Mutating a minibinder against a fungal glutathione peroxidase

Our target is a glutathione peroxidase from Agaricomycetes.

Target sequence: MAAKDLVESAIQENKVTVFSKSFCPYCKAAKSLFATNFPDVKLTVYELDQRDDGGDIQSYLAEKTGQRTVPNIFINQKHIGGNDSVQALHKKGELATLVA

Starting binder: SEEEIDRIAREVVELLKGATKEEKVRIVDRLFEEYSGASERILRRFVKRILERIFVQGLLKSEREYQEIMDIFSRALERKIREIRRRR

Every structure here is computed rather than measured, and so is every effect on binding, which reflects how a model judges the interface.

We begin with R75Q, in the binder's fourth helix, where Arg75 sits near the target's Arg68, positive against positive. The mutation is favored by the calculation, and this mutant becomes the current lead. Gln75 only grazes Arg68, so the gain probably comes from relieving repulsion.

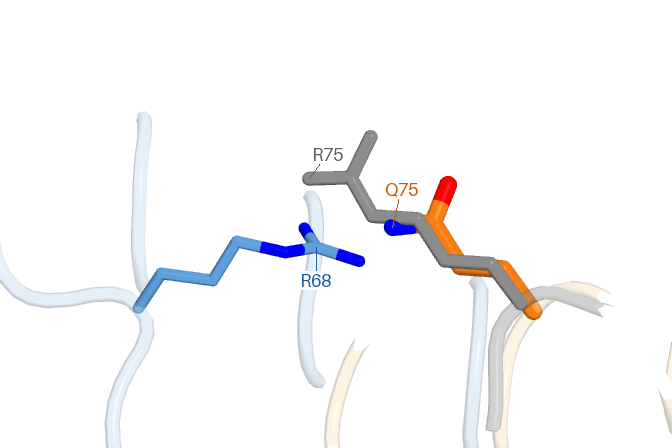
R75Q beside the target's Arg68, with the old side chain gray, the new one orange and the target blue. Dashes in these pictures mark polar contacts in a single prediction; the discussion ignores those that don't recur across predictions.

Next come Q67D, M70Q and S74Q, along the same helix. Gln67 rests on the target's Thr69 and hydrogen bonds to its Val70 backbone; Met70 lies against the target's Lys21, Phe23, Cys24 and Val70; and Ser74 hydrogen bonds to that lysine. The combination is predicted to be strongly deleterious. The binder shifts, Gln70 takes over the backbone bond, and Gln74 leans on the target's Gln58. Contacts with the target's Lys21, Phe23, Pro25 and Asp52 are lost, perhaps outweighing the new ones, but we cannot single out one mutation.

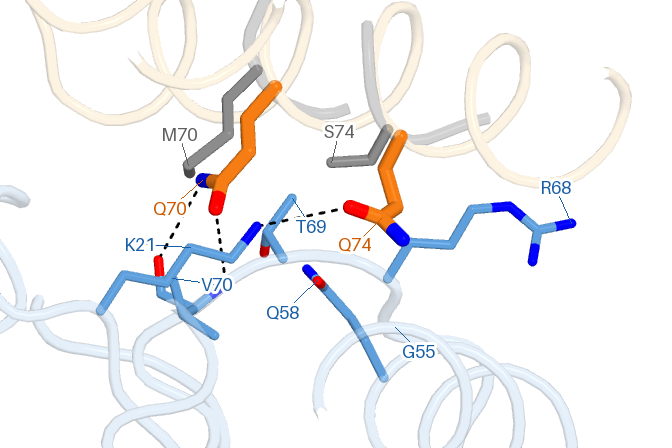
M70Q and S74Q near the target's Lys21, Gln58, Thr69 and Val70, with the old binder overlaid on the new pose.

Back on the current lead, we try R44H, K48Y and E78N. In the third helix, Arg44 bonds to the target's Asp49 backbone and pairs with its Asp52, while Lys48 lies on its Phe23. Glu78, in the fourth, bonds to the target's Gly55 backbone. The calculation strongly disfavors this mutant. His44 still bonds to Asp49 and Tyr48 covers the target's Ser22 and Phe23, but the salt bridge is gone and the shorter Asn78 hardly reaches. Those polar losses may be the cost.

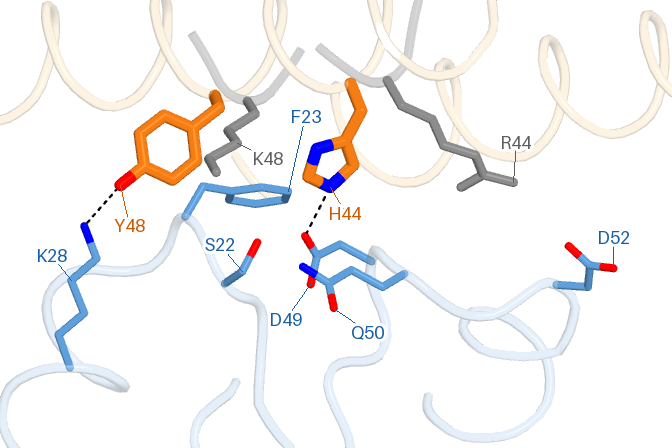
R44H and K48Y with the target's Ser22, Phe23, Asp49 and Asp52.

Now take R44K, E52N and E63A. Besides Arg44, these replace the binder's Glu52, which touches the target's Phe23, and Glu63, which touches its Tyr26. The predicted effect is severely deleterious. The model cannot place the binder reliably, so we have no new contacts to read, though shorter side chains might leave both rings less covered.

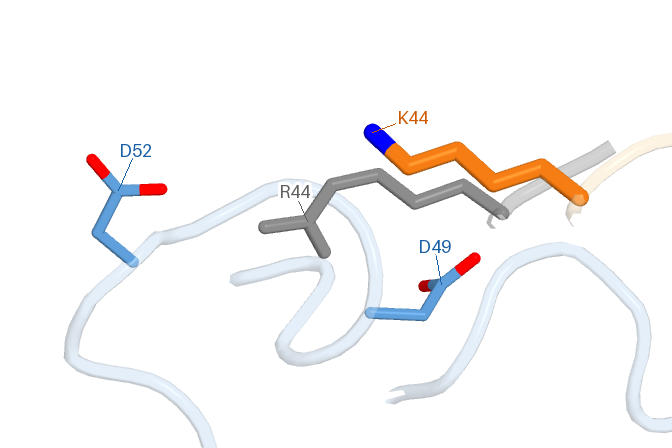
R44K near the target's Asp49 and Asp52.

What about F55P, E78D and R85E? Phe55 sits on the target's Pro25, Glu78 bonds to its Gly55, and Arg85 forms a salt bridge with its Asp52. This set is heavily disfavored, and no dependable complex emerges. Proline could disrupt the third helix, and the charge reversal would set one acid against another.

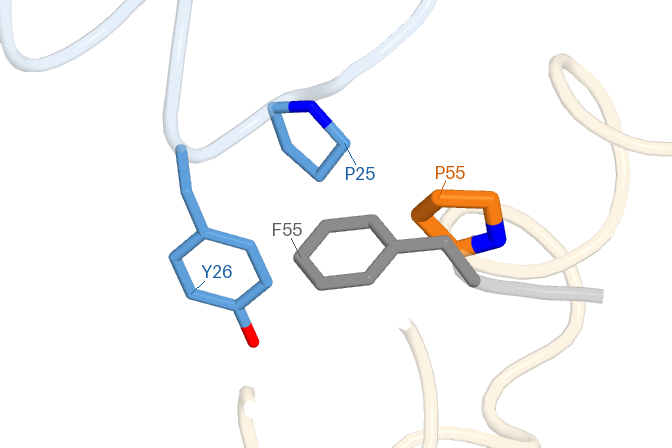
F55P beside the target's Pro25 and Tyr26.

Q67D and M70Q return, this time with Q75R. They replace the glutamine bonded to the target's Val70, the methionine beside its Cys24, and the glutamine grazing its Arg68. The calculation calls this strongly deleterious and leaves the binder's position uncertain. Restored repulsion may contribute, but the other two mutations have also fared badly without it.

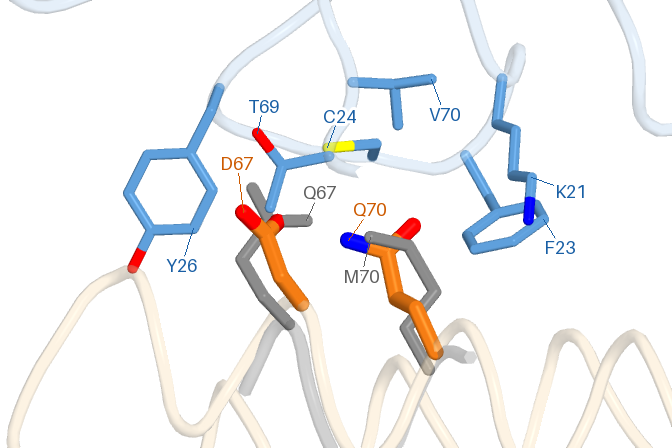
M70Q and Q67D near the target's Phe23, Cys24, Thr69 and Val70, with the mutant overlaid on the earlier pose.

A related mutant carries K48A, Q67N and M70Q, changing the lysine on the target's Phe23 and the same two residues by its Val70. It is strongly disfavored by the calculation. The binder moves, and Gln70 again finds the Val70 backbone, but Ala48 and Asn67 scarcely touch the target. The binder's Tyr66 also leaves the target's Pro25. The shortened side chains may simply lack the reach.

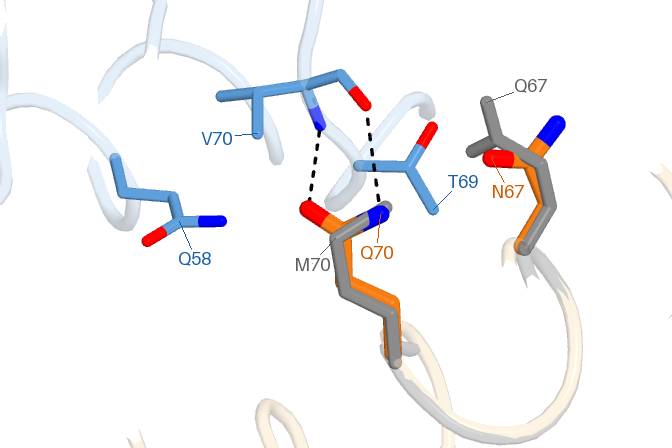
M70Q and Q67N near the target's Gln58, Thr69 and Val70, with the old binder overlaid on the new pose.

Now consider Q75D alone, putting an acid where Gln75 brushes the target's Arg68. It is predicted to be highly deleterious. Yet Asp75 does form a salt bridge with Arg68, so the contacts do not explain the result. Aspartate's poor fit to helices is one possibility.

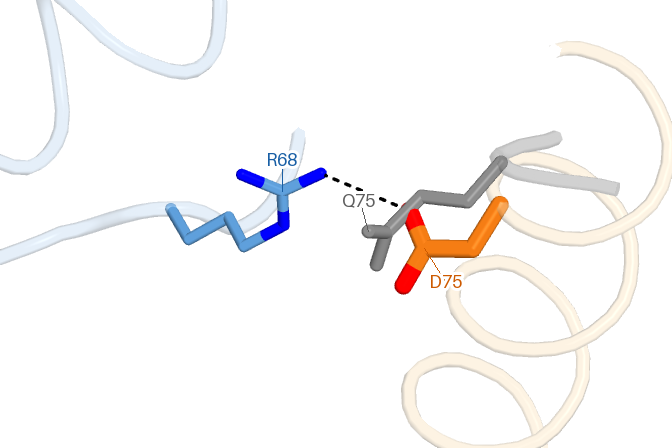
Q75D beside the target's Arg68.

We move to E63K, D71Y and E78D, three acids of the fourth helix. Glu63 touches the target's Tyr26, Asp71 pairs with its Arg68, and Glu78 bonds to its Gly55. The calculation comes down heavily against them, with no trustworthy placement. Tyrosine cannot keep the salt bridge, and the mutant is more positive near the target's arginine, either of which could matter.

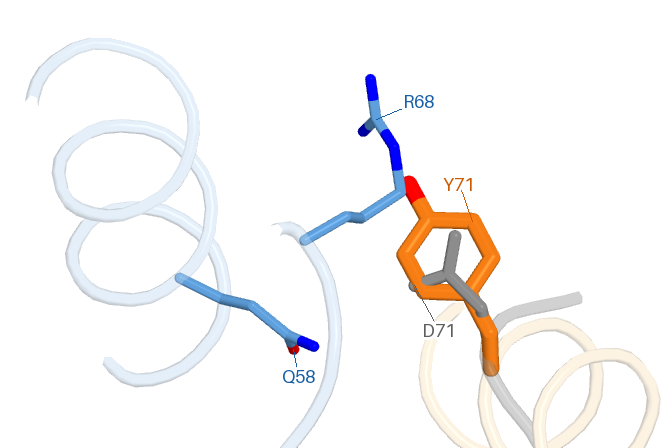
D71Y near the target's Gln58 and Arg68.

L51K, E63L and D71G change two of those acids again, along with Leu51, which lies against the target's Phe23. The prediction is strongly deleterious, and the docking is unresolved. Lysine brings charge to a hydrophobic contact, while glycine gives up the salt bridge and may loosen the helix.

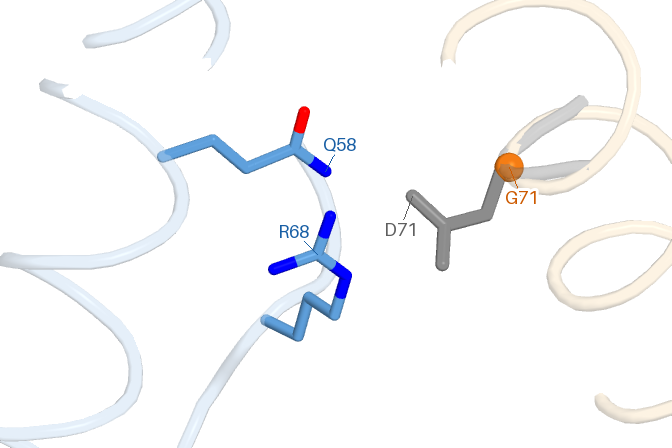
D71G near the target's Gln58 and Arg68, with the mutant overlaid on the earlier pose.

Then we have Y66W, Q67M and M70L. Tyr66 covers the target's Pro25 and Tyr26, and the other two residues meet its Val70. This more hydrophobic face is sharply disfavored, and the model settles on no convincing arrangement. Methionine cannot replace glutamine's hydrogen bond to the backbone, and the larger ring or branched leucine may fit poorly.

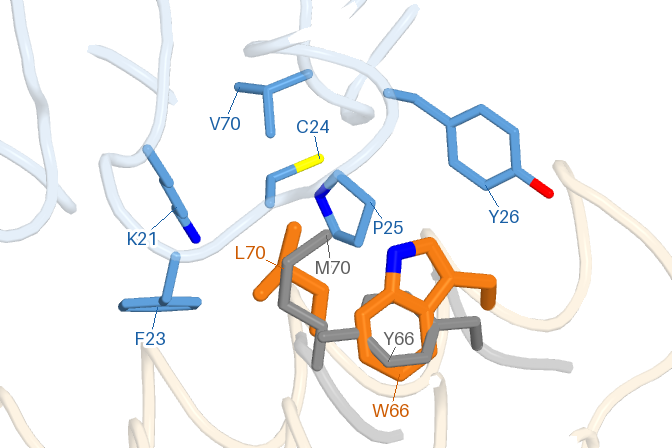
M70L and Y66W by the target's Phe23, Cys24, Pro25, Tyr26 and Val70.

The next mutant combines F55Y, E63A and R85Y, at residues touching the target's Pro25, Tyr26 and Asp52, respectively. It is predicted to be very deleterious, without a reliable structure. Losing Arg85's salt bridge could hurt, and we keep seeing poor results when Glu63 changes, though always alongside other mutations.

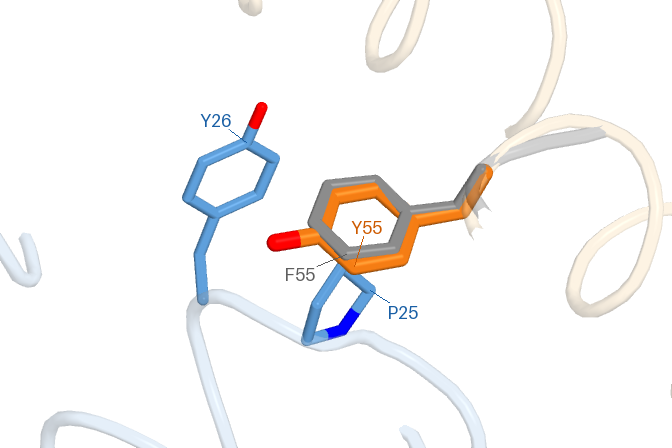
F55Y near the target's Pro25 and Tyr26, with the mutant overlaid on the earlier pose.

L31M takes us to the binder's second helix, where Leu31 has no lasting contact with the target. The swap is predicted to be neutral and is not kept. Met31 stays clear of the target too, and similar hydrophobic side chains probably serve equally well here.

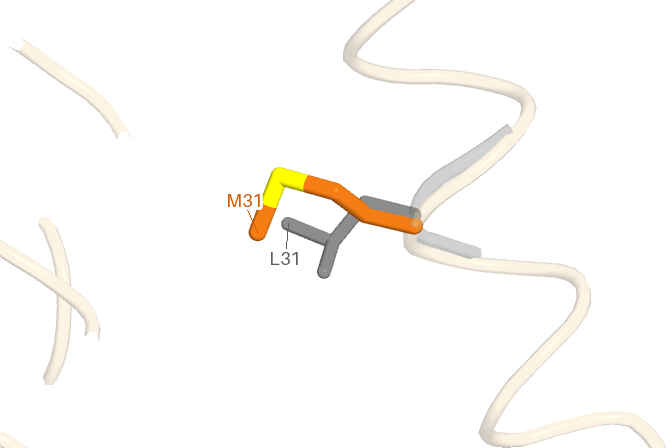
L31M, with no target residue close enough to draw.

With K48R, F55Y and E63A, we alter the residues lying on the target's Phe23, Pro25 and Tyr26. The calculation strongly disfavors the trio and cannot position the binder with confidence. The first two mutations are conservative, so trimming Glu63 is a reasonable suspect, but it is not isolated.

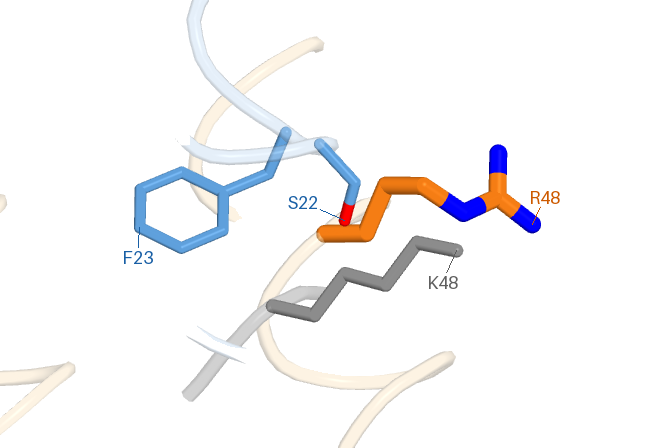
K48R beside the target's Ser22 and Phe23.

Still working from the R75Q design, we try E52I, M70Q and S74Q. Glu52 touches the target's Phe23, Met70 sits among its Lys21, Phe23, Cys24 and Val70, and Ser74 bonds to its Lys21. This mutant is strongly favored by the calculation and becomes the current lead.

The binder shifts. Ile52 puts a hydrophobic side chain against Phe23, Gln70 bonds to the Val70 backbone, and Gln74 keeps the Lys21 bond while reaching the target's Gln58 and Arg68. The binder's Phe55 adds a contact with the target's Tyr26, and Glu63 bonds to its Asn83, although Arg44 loses its salt bridge and Leu51 leaves Phe23. Remember that M70Q and S74Q fared badly with Q67D. The difference could lie in keeping Gln67, adding Ile52, or both.

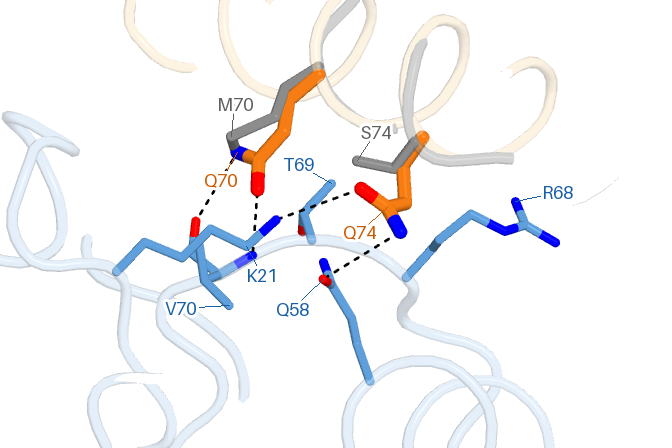
M70Q and S74Q near the target's Lys21, Gln58, Arg68, Thr69 and Val70, with the old binder overlaid on the new pose.

On this new lead we make E63L, D71Y and Q74D. Glu63 now touches the target's Tyr26 and bonds to its Asn83 and the backbone of Asp84, despite that residue's like charge. Asp71 pairs with the target's Arg68, and Gln74 bonds to its Lys21. The outcome is predicted to be strongly deleterious, with no credible docking. Leucine cannot make those hydrogen bonds, nor tyrosine the salt bridge, so too much of the polar network may go at once.

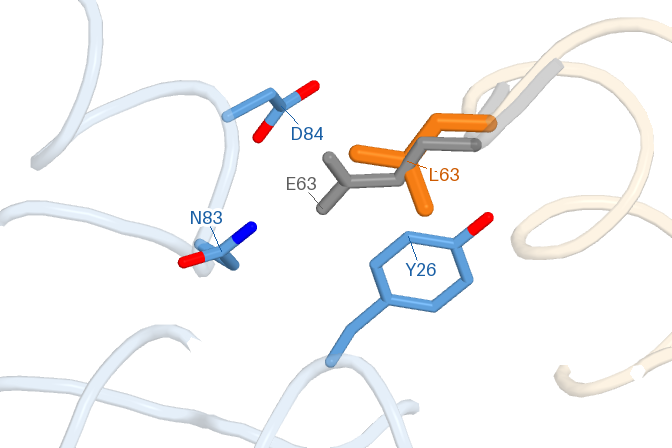
E63L near the target's Tyr26, Asn83 and Asp84, with the mutant overlaid on the earlier pose.

Now for F55Y, Q75R and R88Q. Phe55 covers the target's Pro25 and Tyr26, Gln75 rests on its Arg68, and Arg88, at the binder's tail, has no regular partner. Together they are predicted to be beneficial, and all three enter the current lead. Tyr55 keeps the same contacts, Gln88 stays free, and Arg75 lies against Arg68, like charge and all, so the contacts offer no clear explanation. In the shifted pose the binder's Glu78 pairs with Arg68, which might soften a repulsion that seemed costly at the start.

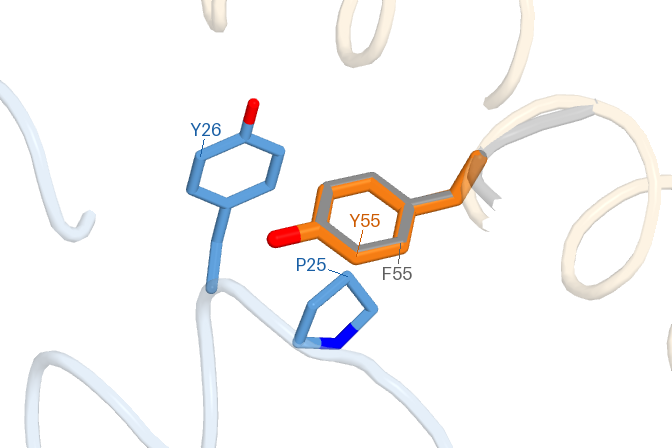
F55Y against the target's Pro25 and Tyr26.

We turn to Q57L, S62T and I69V. Gln57 and Ile69 make no consistent target contact, and Ser62, in a loop, just skims the target's Tyr26. The calculation finds them neutral, so the current lead stands. Thr62 skims Tyr26 as before and the others stay away, which probably explains the lack of change.

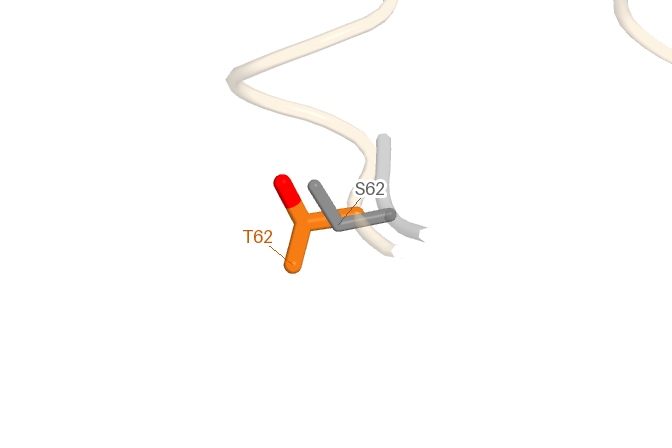
S62T, with no target residue near enough to be shown.

Our best design therefore carries E52I, F55Y, M70Q, S74Q and R88Q, with position 75 back at arginine. It is strongly favored over the start, and its interface is predicted with confidence.

Final binder: SEEEIDRIAREVVELLKGATKEEKVRIVDRLFEEYSGASERILRRFVKRILIRIYVQGLLKSEREYQEIQDIFQRALERKIREIRRRQ

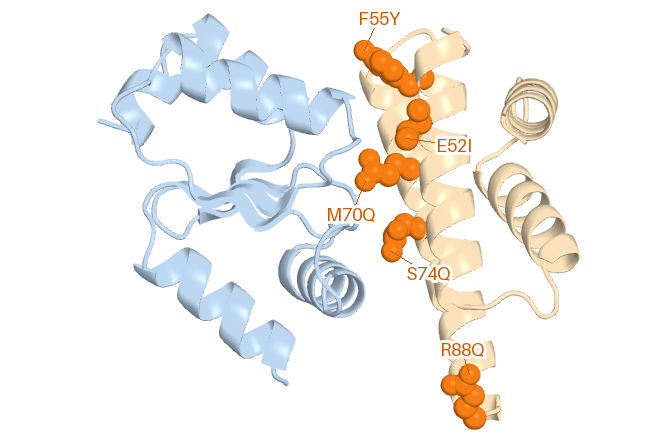
The final complex, with the target pale blue, the binder pale orange and the changed side chains as orange spheres.

So what does this target want? The predictions favor a binder that covers its Phe23, Pro25 and Tyr26, using Ile52 and the long chain of Lys48 on the phenylalanine, and aromatic rings at 55 and 66 on the other two. Beside that patch, they favor long polar side chains. Gln67 and Gln70 bond to the target's Val70 backbone, Gln74 to its Lys21 and Gln58, and Glu63 to its Asn83 and Asp84 backbone. Salt bridges complete the interface, from Glu78 to the target's Arg68 and from Arg85 to its Asp56.

The predictions argue against aspartate at 75, where the choice between glutamine and arginine seems to depend on the surroundings. They also disfavor every mutant that replaces Glu63, Gln67, Asp71 or Glu78, and the one with proline in the third helix, though those calls all rest on combined mutations. Above all, they favor judging residues together, because the same glutamines at 70 and 74 appear in both a large predicted loss and a large predicted gain.